Designing a nanobody against GrlR

The target is the negative regulator GrlR from Enterobacterales: MKDGIYRVTFDSNQNDYGFGIVTVRNGSINGGDHTCYYQGVFVGDKVDLRVVTYNKNNTSVFGDLDKFNLDLSFREMPGGAVFDGCVSGRSDLKLKGSMHFLDDAV

The starting nanobody, numbered sequentially along its chain: QVQLVESGGGLVQPGRSLRLSCAASGYPIGDLIAAWYRQAPGKQRELVASIWDDGSTRYADSVKGRFTISRDNGKNTVYLQMNSLKPEDTAVYYCNVAPELYWGQGTQVTVSS

All structures and changes in binding described here are computed predictions, and none has been confirmed by measurement.

What happens when the starting nanobody takes P99R/E100Y in CDR3? Predicted affinity is far lower. Originally, the binder's Pro99 rests against the target's Thr9 and Gly97, while Glu100 forms a salt bridge with Arg7 and a hydrogen bond with Tyr17 on the target. The candidate cannot be placed reliably, but trading an acid for a base near Arg7 is a plausible cause.

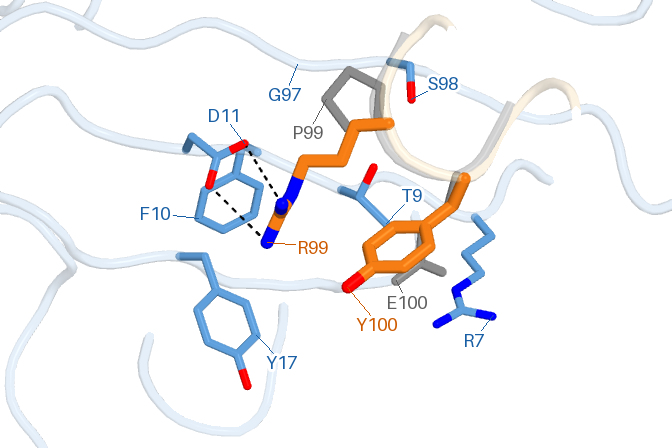
P99R/E100Y near the target's Arg7, Thr9, Tyr17 and Gly97, with old side chains in gray, new ones in orange and target residues in blue. Only one of the repeated predictions is pictured each time, with dashes for its possible hydrogen bonds; the text follows the consensus of the predictions, so the two can differ.

How does L101F, also in CDR3, fare? It is predicted to be neutral, and leucine stays. Leu101 lies against the target's Ser98 and His100, and phenylalanine extends this to Met77, Gly79, Gly80 and Met99. Meanwhile, the binder's Trp52 loses its hydrogen bond to the target's Asp11. There seems to be room for a ring, but more contact brings no net benefit.

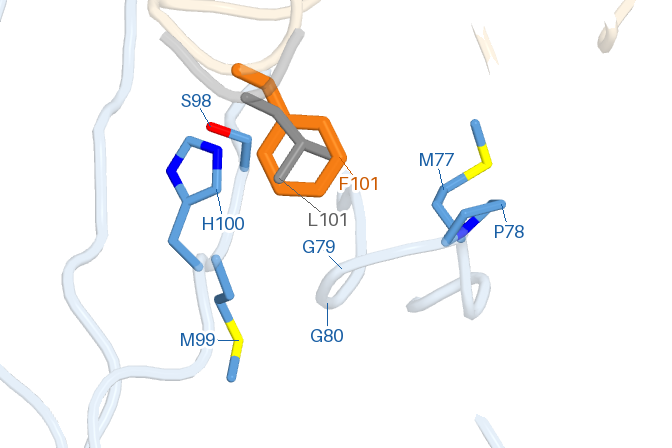
L101F with the target's Met77, Gly79, Ser98 and His100.

What does W52M/R58K do in CDR2? It comes out far behind in the prediction. The binder's Trp52 covers the target's Asp11 to Asn13 and Lys94 to Lys96, and Arg58 pairs with Asp11 and hydrogen bonds to the backbone of Asn15. No dependable binding mode emerges for the candidate. Lysine keeps the charge, whereas methionine lacks the broad indole ring and its NH, making it the likelier cause.

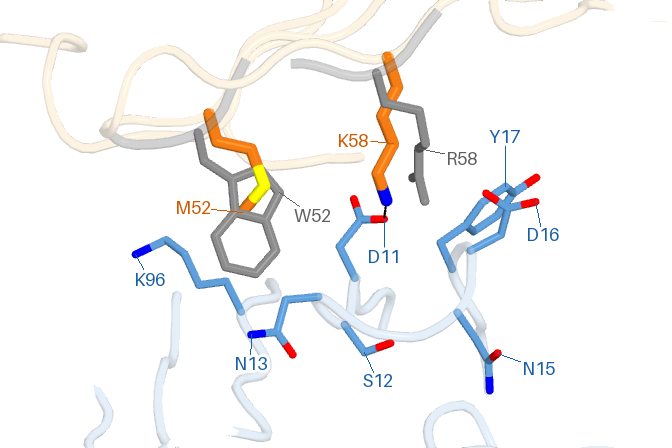
W52M/R58K with the target's Asp11, Asn13, Asn15 and Lys96.

Where does I33D/E100F, spanning CDR1 and CDR3, leave the design? The result is a predicted loss. Like the isoleucine before it, the binder's Asp33 touches the target's Lys96, and it adds a salt bridge. Phe100 keeps contact with the target's Thr9 but gives up the polar bonds to Arg7 and Tyr17, and Trp52's bond to Asp11 also goes. The new ion pair apparently does not offset the other changes.

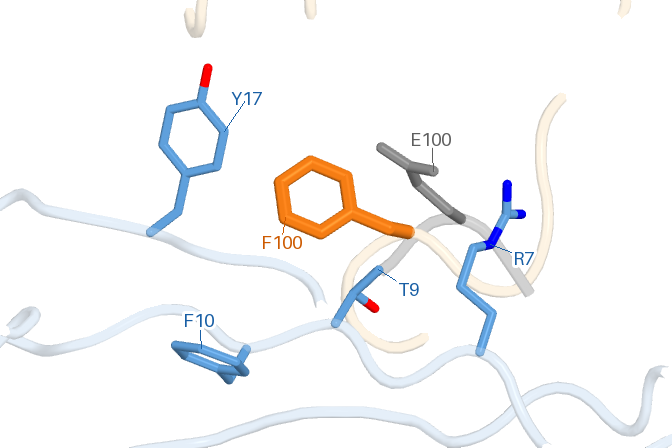
The E100F substitution with the target's Arg7, Thr9 and Tyr17.

What about D53Y/E100K, in CDR2 and CDR3? The modelled interface deteriorates sharply, leaving no trustworthy arrangement to inspect. The binder's Asp53 and Glu100 normally pair with the target's Lys96 and Arg7. This candidate removes both acids and would bring a positive charge toward Arg7, so mismatched charge is a reasonable inference.

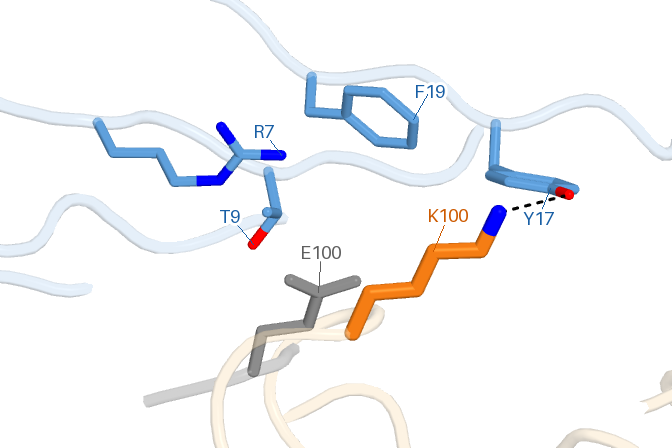
The E100K substitution with the target's Arg7, Thr9, Tyr17 and Phe19.

How does CDR1 respond to L32F? Predicted affinity is lower. The binder's Leu32 sits against the target's Val82, and phenylalanine reaches Phe83, Lys96 and Gly97 as well, while the binder's Trp52 loses touch with the target's Leu95. The contacts do not clearly explain the loss, though the ring may fit this spot less comfortably than leucine does.

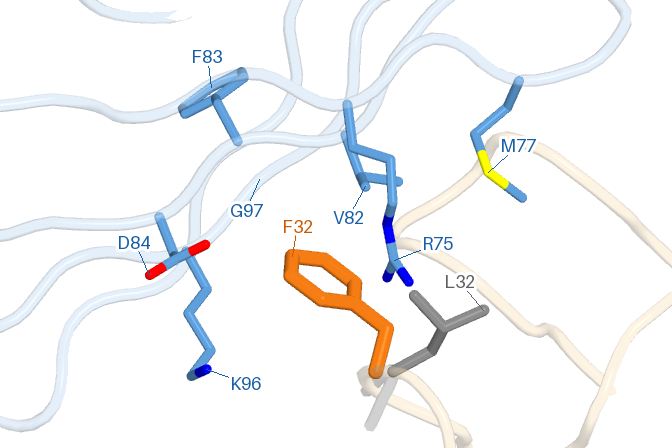
L32F with the target's Val82, Phe83, Lys96 and Gly97.

What follows from D31Q/Y102F, in CDR1 and CDR3? The pair is predicted to be strongly deleterious, and its placement is uncertain. The binder's Asp31 had a salt bridge with the target's Arg75, while Tyr102 lay against Met77 and hydrogen bonded to the backbone of Pro78. Glutamine drops the charge and phenylalanine drops the hydroxyl, and either could matter.

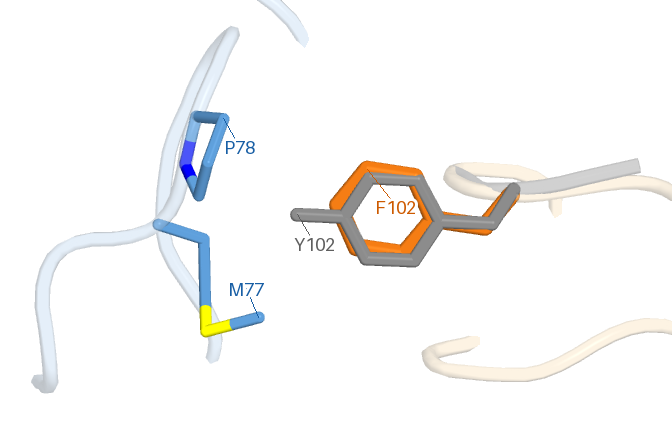
The Y102F substitution with the target's Met77 and Pro78.

How does Y27E/L32S in CDR1 compare? It brings a large predicted loss, with no well-defined complex. The binder's Tyr27 and Leu32 had covered the target's Met77 and Val82. A charged glutamate and a small, polar serine are probably poor partners for these nonpolar side chains, though their effects cannot be separated.

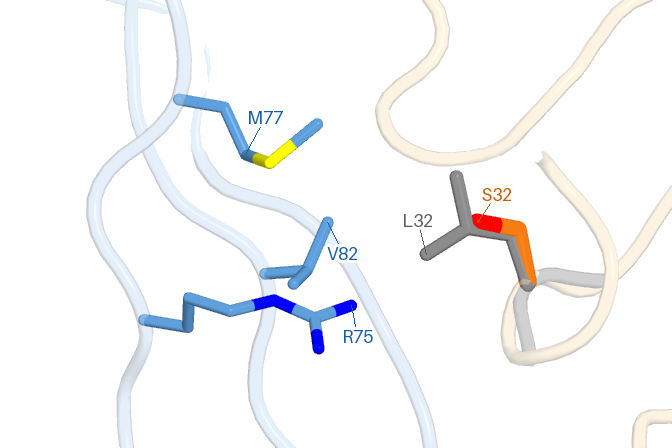
The L32S substitution laid onto the earlier design's pose, with the target's Arg75, Met77 and Val82.

What is the effect of L101R in CDR3? Predicted affinity is much lower. The binder's Leu101 contacts the target's Ser98 and His100, but the arginine candidate has no convincing placement. Since phenylalanine is tolerated here, size alone is an unlikely explanation. The site more probably disfavors a positive charge, which is costly to shield from water.

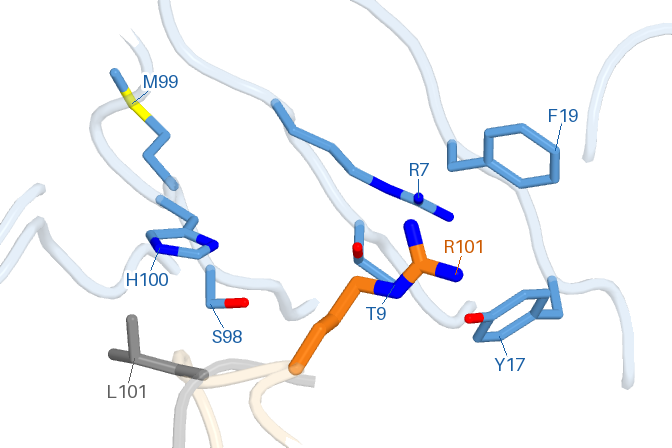
L101R laid onto the earlier design's pose, with the target's Arg7, Tyr17, Ser98 and His100.

How does Y27D/P99Q, in CDR1 and CDR3, turn out? It comes out behind in the prediction, and its contacts cannot be read with confidence. The binder's Tyr27 had leaned on the target's Met77, and Pro99 on Thr9 and Gly97. Both replacements put polar groups where rings made close contact, which may account for the result.

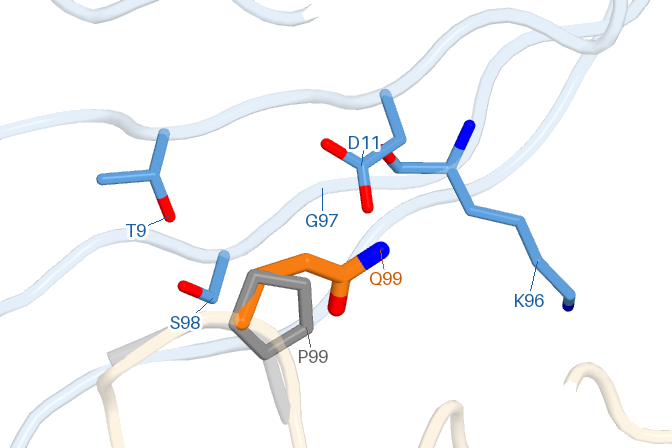
The P99Q substitution with the target's Thr9, Gly97 and Ser98.

What does I33V in CDR1 bring? Predicted affinity is essentially unchanged, so the starting sequence remains the best design so far. The binder's Val33 lies against the target's Lys96 just as isoleucine does. The extra carbon of isoleucine seems to contribute little.

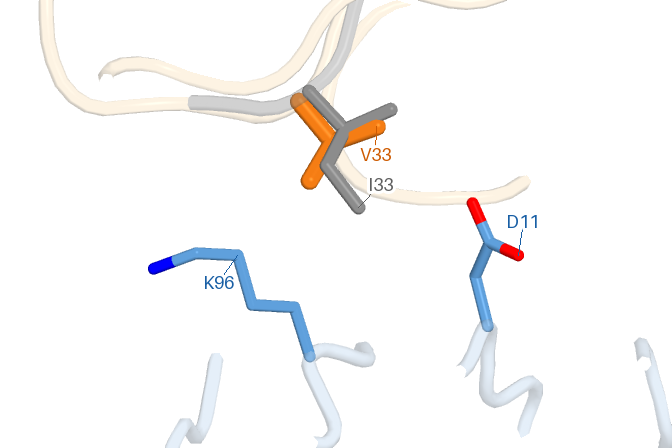
I33V with the target's Asp11 and Lys96.

What comes of D31Q/W52N, in CDR1 and CDR2? The modelled interface deteriorates greatly, and no reliable geometry is found. The binder's Gln31 cannot reproduce the salt bridge to the target's Arg75. Asn52 can donate a hydrogen bond, but is probably too small to cover the surface from Asp11 to Lys96 as tryptophan does.

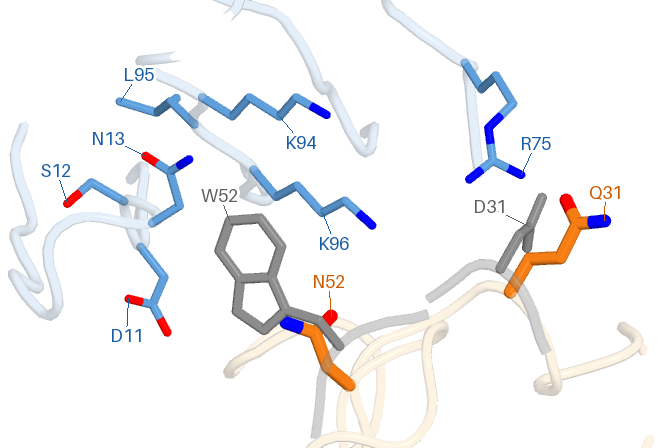
D31Q/W52N with the target's Asp11, Asn13, Arg75 and Lys96.

How does Y27F/R58K, in CDR1 and CDR2, fare? It comes out ahead in the prediction and becomes the best design so far. The binder's Phe27 keeps the contact with the target's Met77. Lys58 keeps the salt bridge to Asp11, but its backbone hydrogen bond moves from the target's Asn15 to Ser12. Elsewhere, the binder's Asp31 gains a backbone hydrogen bond with Lys96, and Glu100 loses its salt bridge to Arg7. Both substitutions preserve the basic chemistry and may refine the fit, but neither can be credited alone.

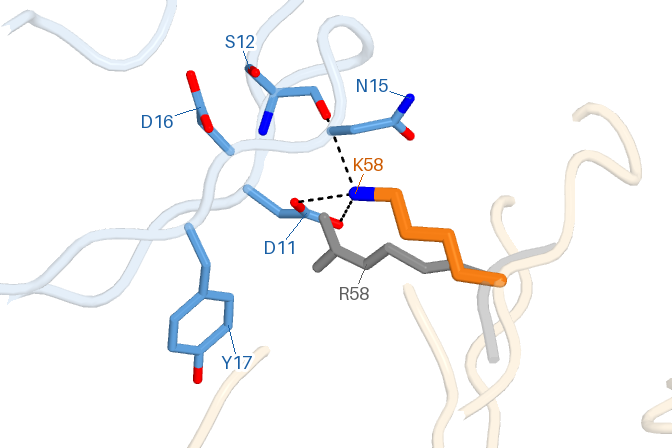
The R58K substitution with the target's Asp11, Ser12 and Asn15.

What happens when P99V in CDR3 is added to that design? Predicted affinity is higher, and Val99 is carried forward with Phe27 and Lys58. Valine keeps proline's contacts with the target's Thr9 and Gly97 and its backbone hydrogen bond to Ser98, and also reaches Phe10 and Tyr17. The binder's Ala98 now makes a backbone hydrogen bond with the target's Ser98, and Glu100 regains its bridge to Arg7. Valine favors an extended backbone, so it may settle the loop against the target's strands while adding nonpolar contact.

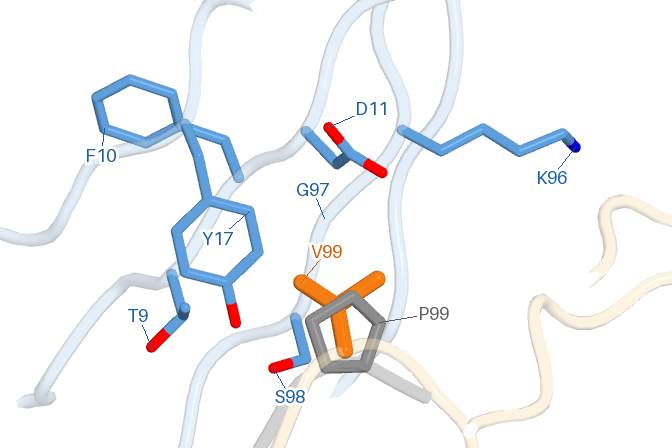
P99V with the target's Thr9, Phe10, Tyr17, Gly97 and Ser98.

How does the updated CDR3 respond to Y102Q? The predicted loss is large. The binder's Tyr102 lies against the target's Met77 and hydrogen bonds to the backbone of Pro78, whereas glutamine only grazes them. The binder's Tyr37 and Val99 also lose their contacts with the target's Tyr17, and Trp52 its bond to Asp11. Tyrosine's ring and hydroxyl may together help position the whole nanobody.

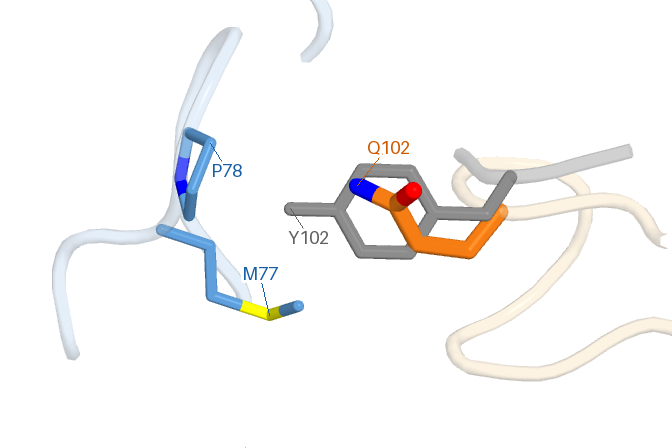
Y102Q with the target's Met77 and Pro78.

What does L32I do in CDR1? It is predicted to be highly deleterious. The binder's Leu32 meets the target's Val82, but isoleucine loses that contact and merely brushes Arg75. The same distant contacts with the target's Tyr17 and Asp11 disappear. Isoleucine is as large as leucine but branches nearer the backbone, so this result, together with L32F, suggests that shape matters here.

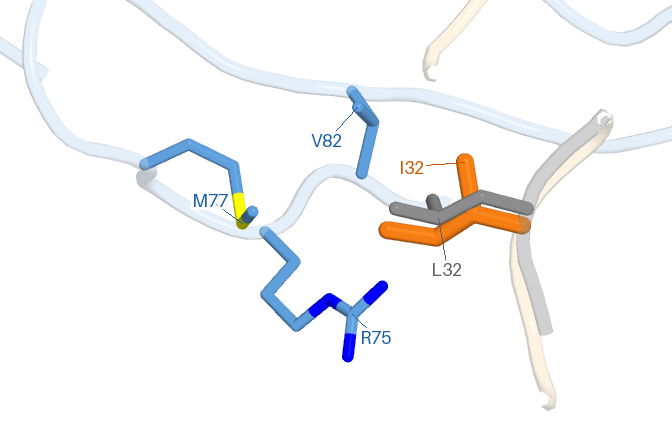
L32I with the target's Arg75, Met77 and Val82.

What about K58N in CDR2? Predicted affinity is lower. The binder's Lys58 pairs with the target's Asp11 and hydrogen bonds to the backbone of Ser12, while asparagine makes only a glancing contact with Asn15. The binder's Tyr37, Trp52 and Val99 again lose interactions. A short, neutral side chain seems unable to replace a long, positive one beside Asp11.

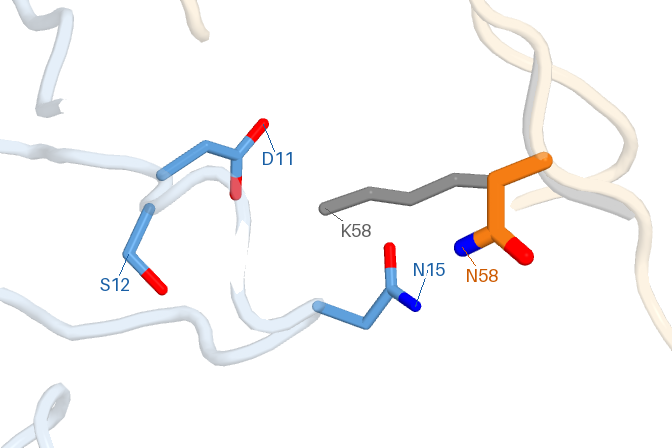
K58N with the target's Asp11, Ser12 and Asn15.

How does F27Y/K58R compare, restoring the original CDR1 and CDR2 while keeping Val99? It comes out behind in the prediction. The binder's Tyr27 still touches the target's Met77, and Arg58 still pairs with Asp11 and touches Asn15, but the hydrogen bond to Ser12 is absent. That bond may contribute, although the comparison only supports Phe27 and Lys58 as a pair.

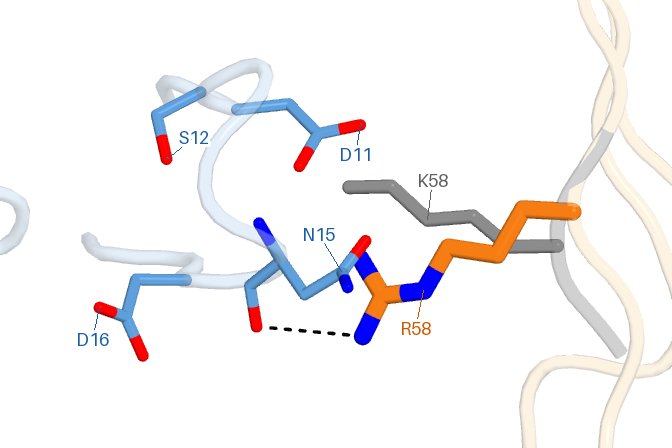
The K58R substitution with the target's Asp11, Ser12 and Asn15.

What is the result of A34T/W52M, in CDR1 and CDR2? The modelled interface deteriorates markedly. Neither alanine nor threonine at binder position 34 makes lasting contact with the target. Met52 keeps the contact with the target's Lys96 but loses tryptophan's hold on Asp11, Ser12 and Asn13, and the bond from the binder's Tyr37 to Tyr17 also goes. The missing indole is the likelier cause, though threonine could act indirectly.

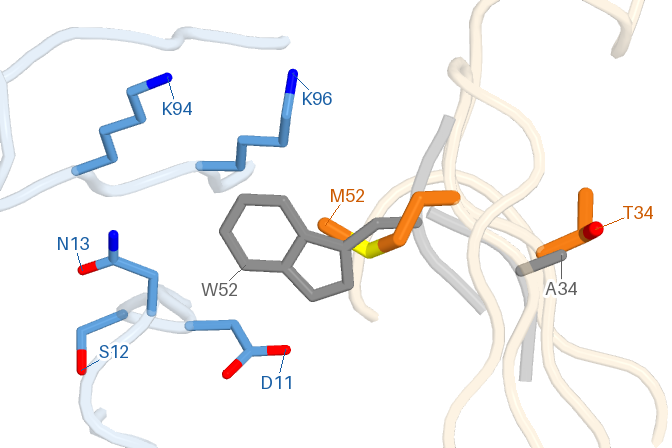
A34T/W52M with the target's Asp11, Ser12, Asn13 and Lys96.

The best design overall carries Y27F/R58K/P99V. It comes out far ahead of the starting nanobody in the prediction, and its interface is modelled with confidence.

Its sequence is: QVQLVESGGGLVQPGRSLRLSCAASGFPIGDLIAAWYRQAPGKQRELVASIWDDGSTKYADSVKGRFTISRDNGKNTVYLQMNSLKPEDTAVYYCNVAVELYWGQGTQVTVSS

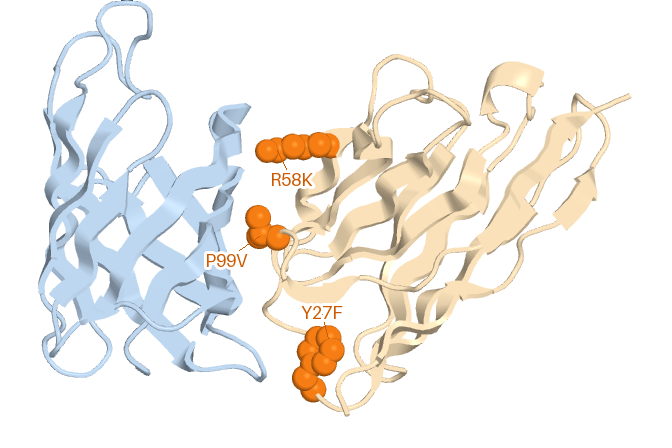
The final complex, with the target in pale blue, the binder in pale orange and side chains that differ from the start as orange spheres.

The predictions favor a binder that lies across GrlR's strands and matches their charges. In the best design, the binder's Asp31, Asp53 and Glu100 face the target's Arg75, Lys96 and Arg7, and Lys58 faces Asp11. The evidence is most direct for a long, positive side chain at position 58, since the acids were only replaced alongside other substitutions.

Among the binder's uncharged contacts, the predictions favor valine at 99 against the target's Thr9, Phe10 and Tyr17, leucine at 32 against Val82, and tyrosine at 102 beside Met77 and Pro78. Paired substitutions also point to phenylalanine at 27 against Met77 and tryptophan at 52 between Asp11 and Lys96. Position 33 accepts isoleucine or valine, and 101 accepts leucine or phenylalanine.

The changes to avoid, as modelled, are reshaping Leu32, placing a positive charge at 101, removing the ring of Tyr102 and, less certainly, shrinking Trp52 or giving up the acids. Extra contact alone is no guarantee of a predicted gain, and the favored substitutions are modest ones that preserve the charge or nonpolar character of each position.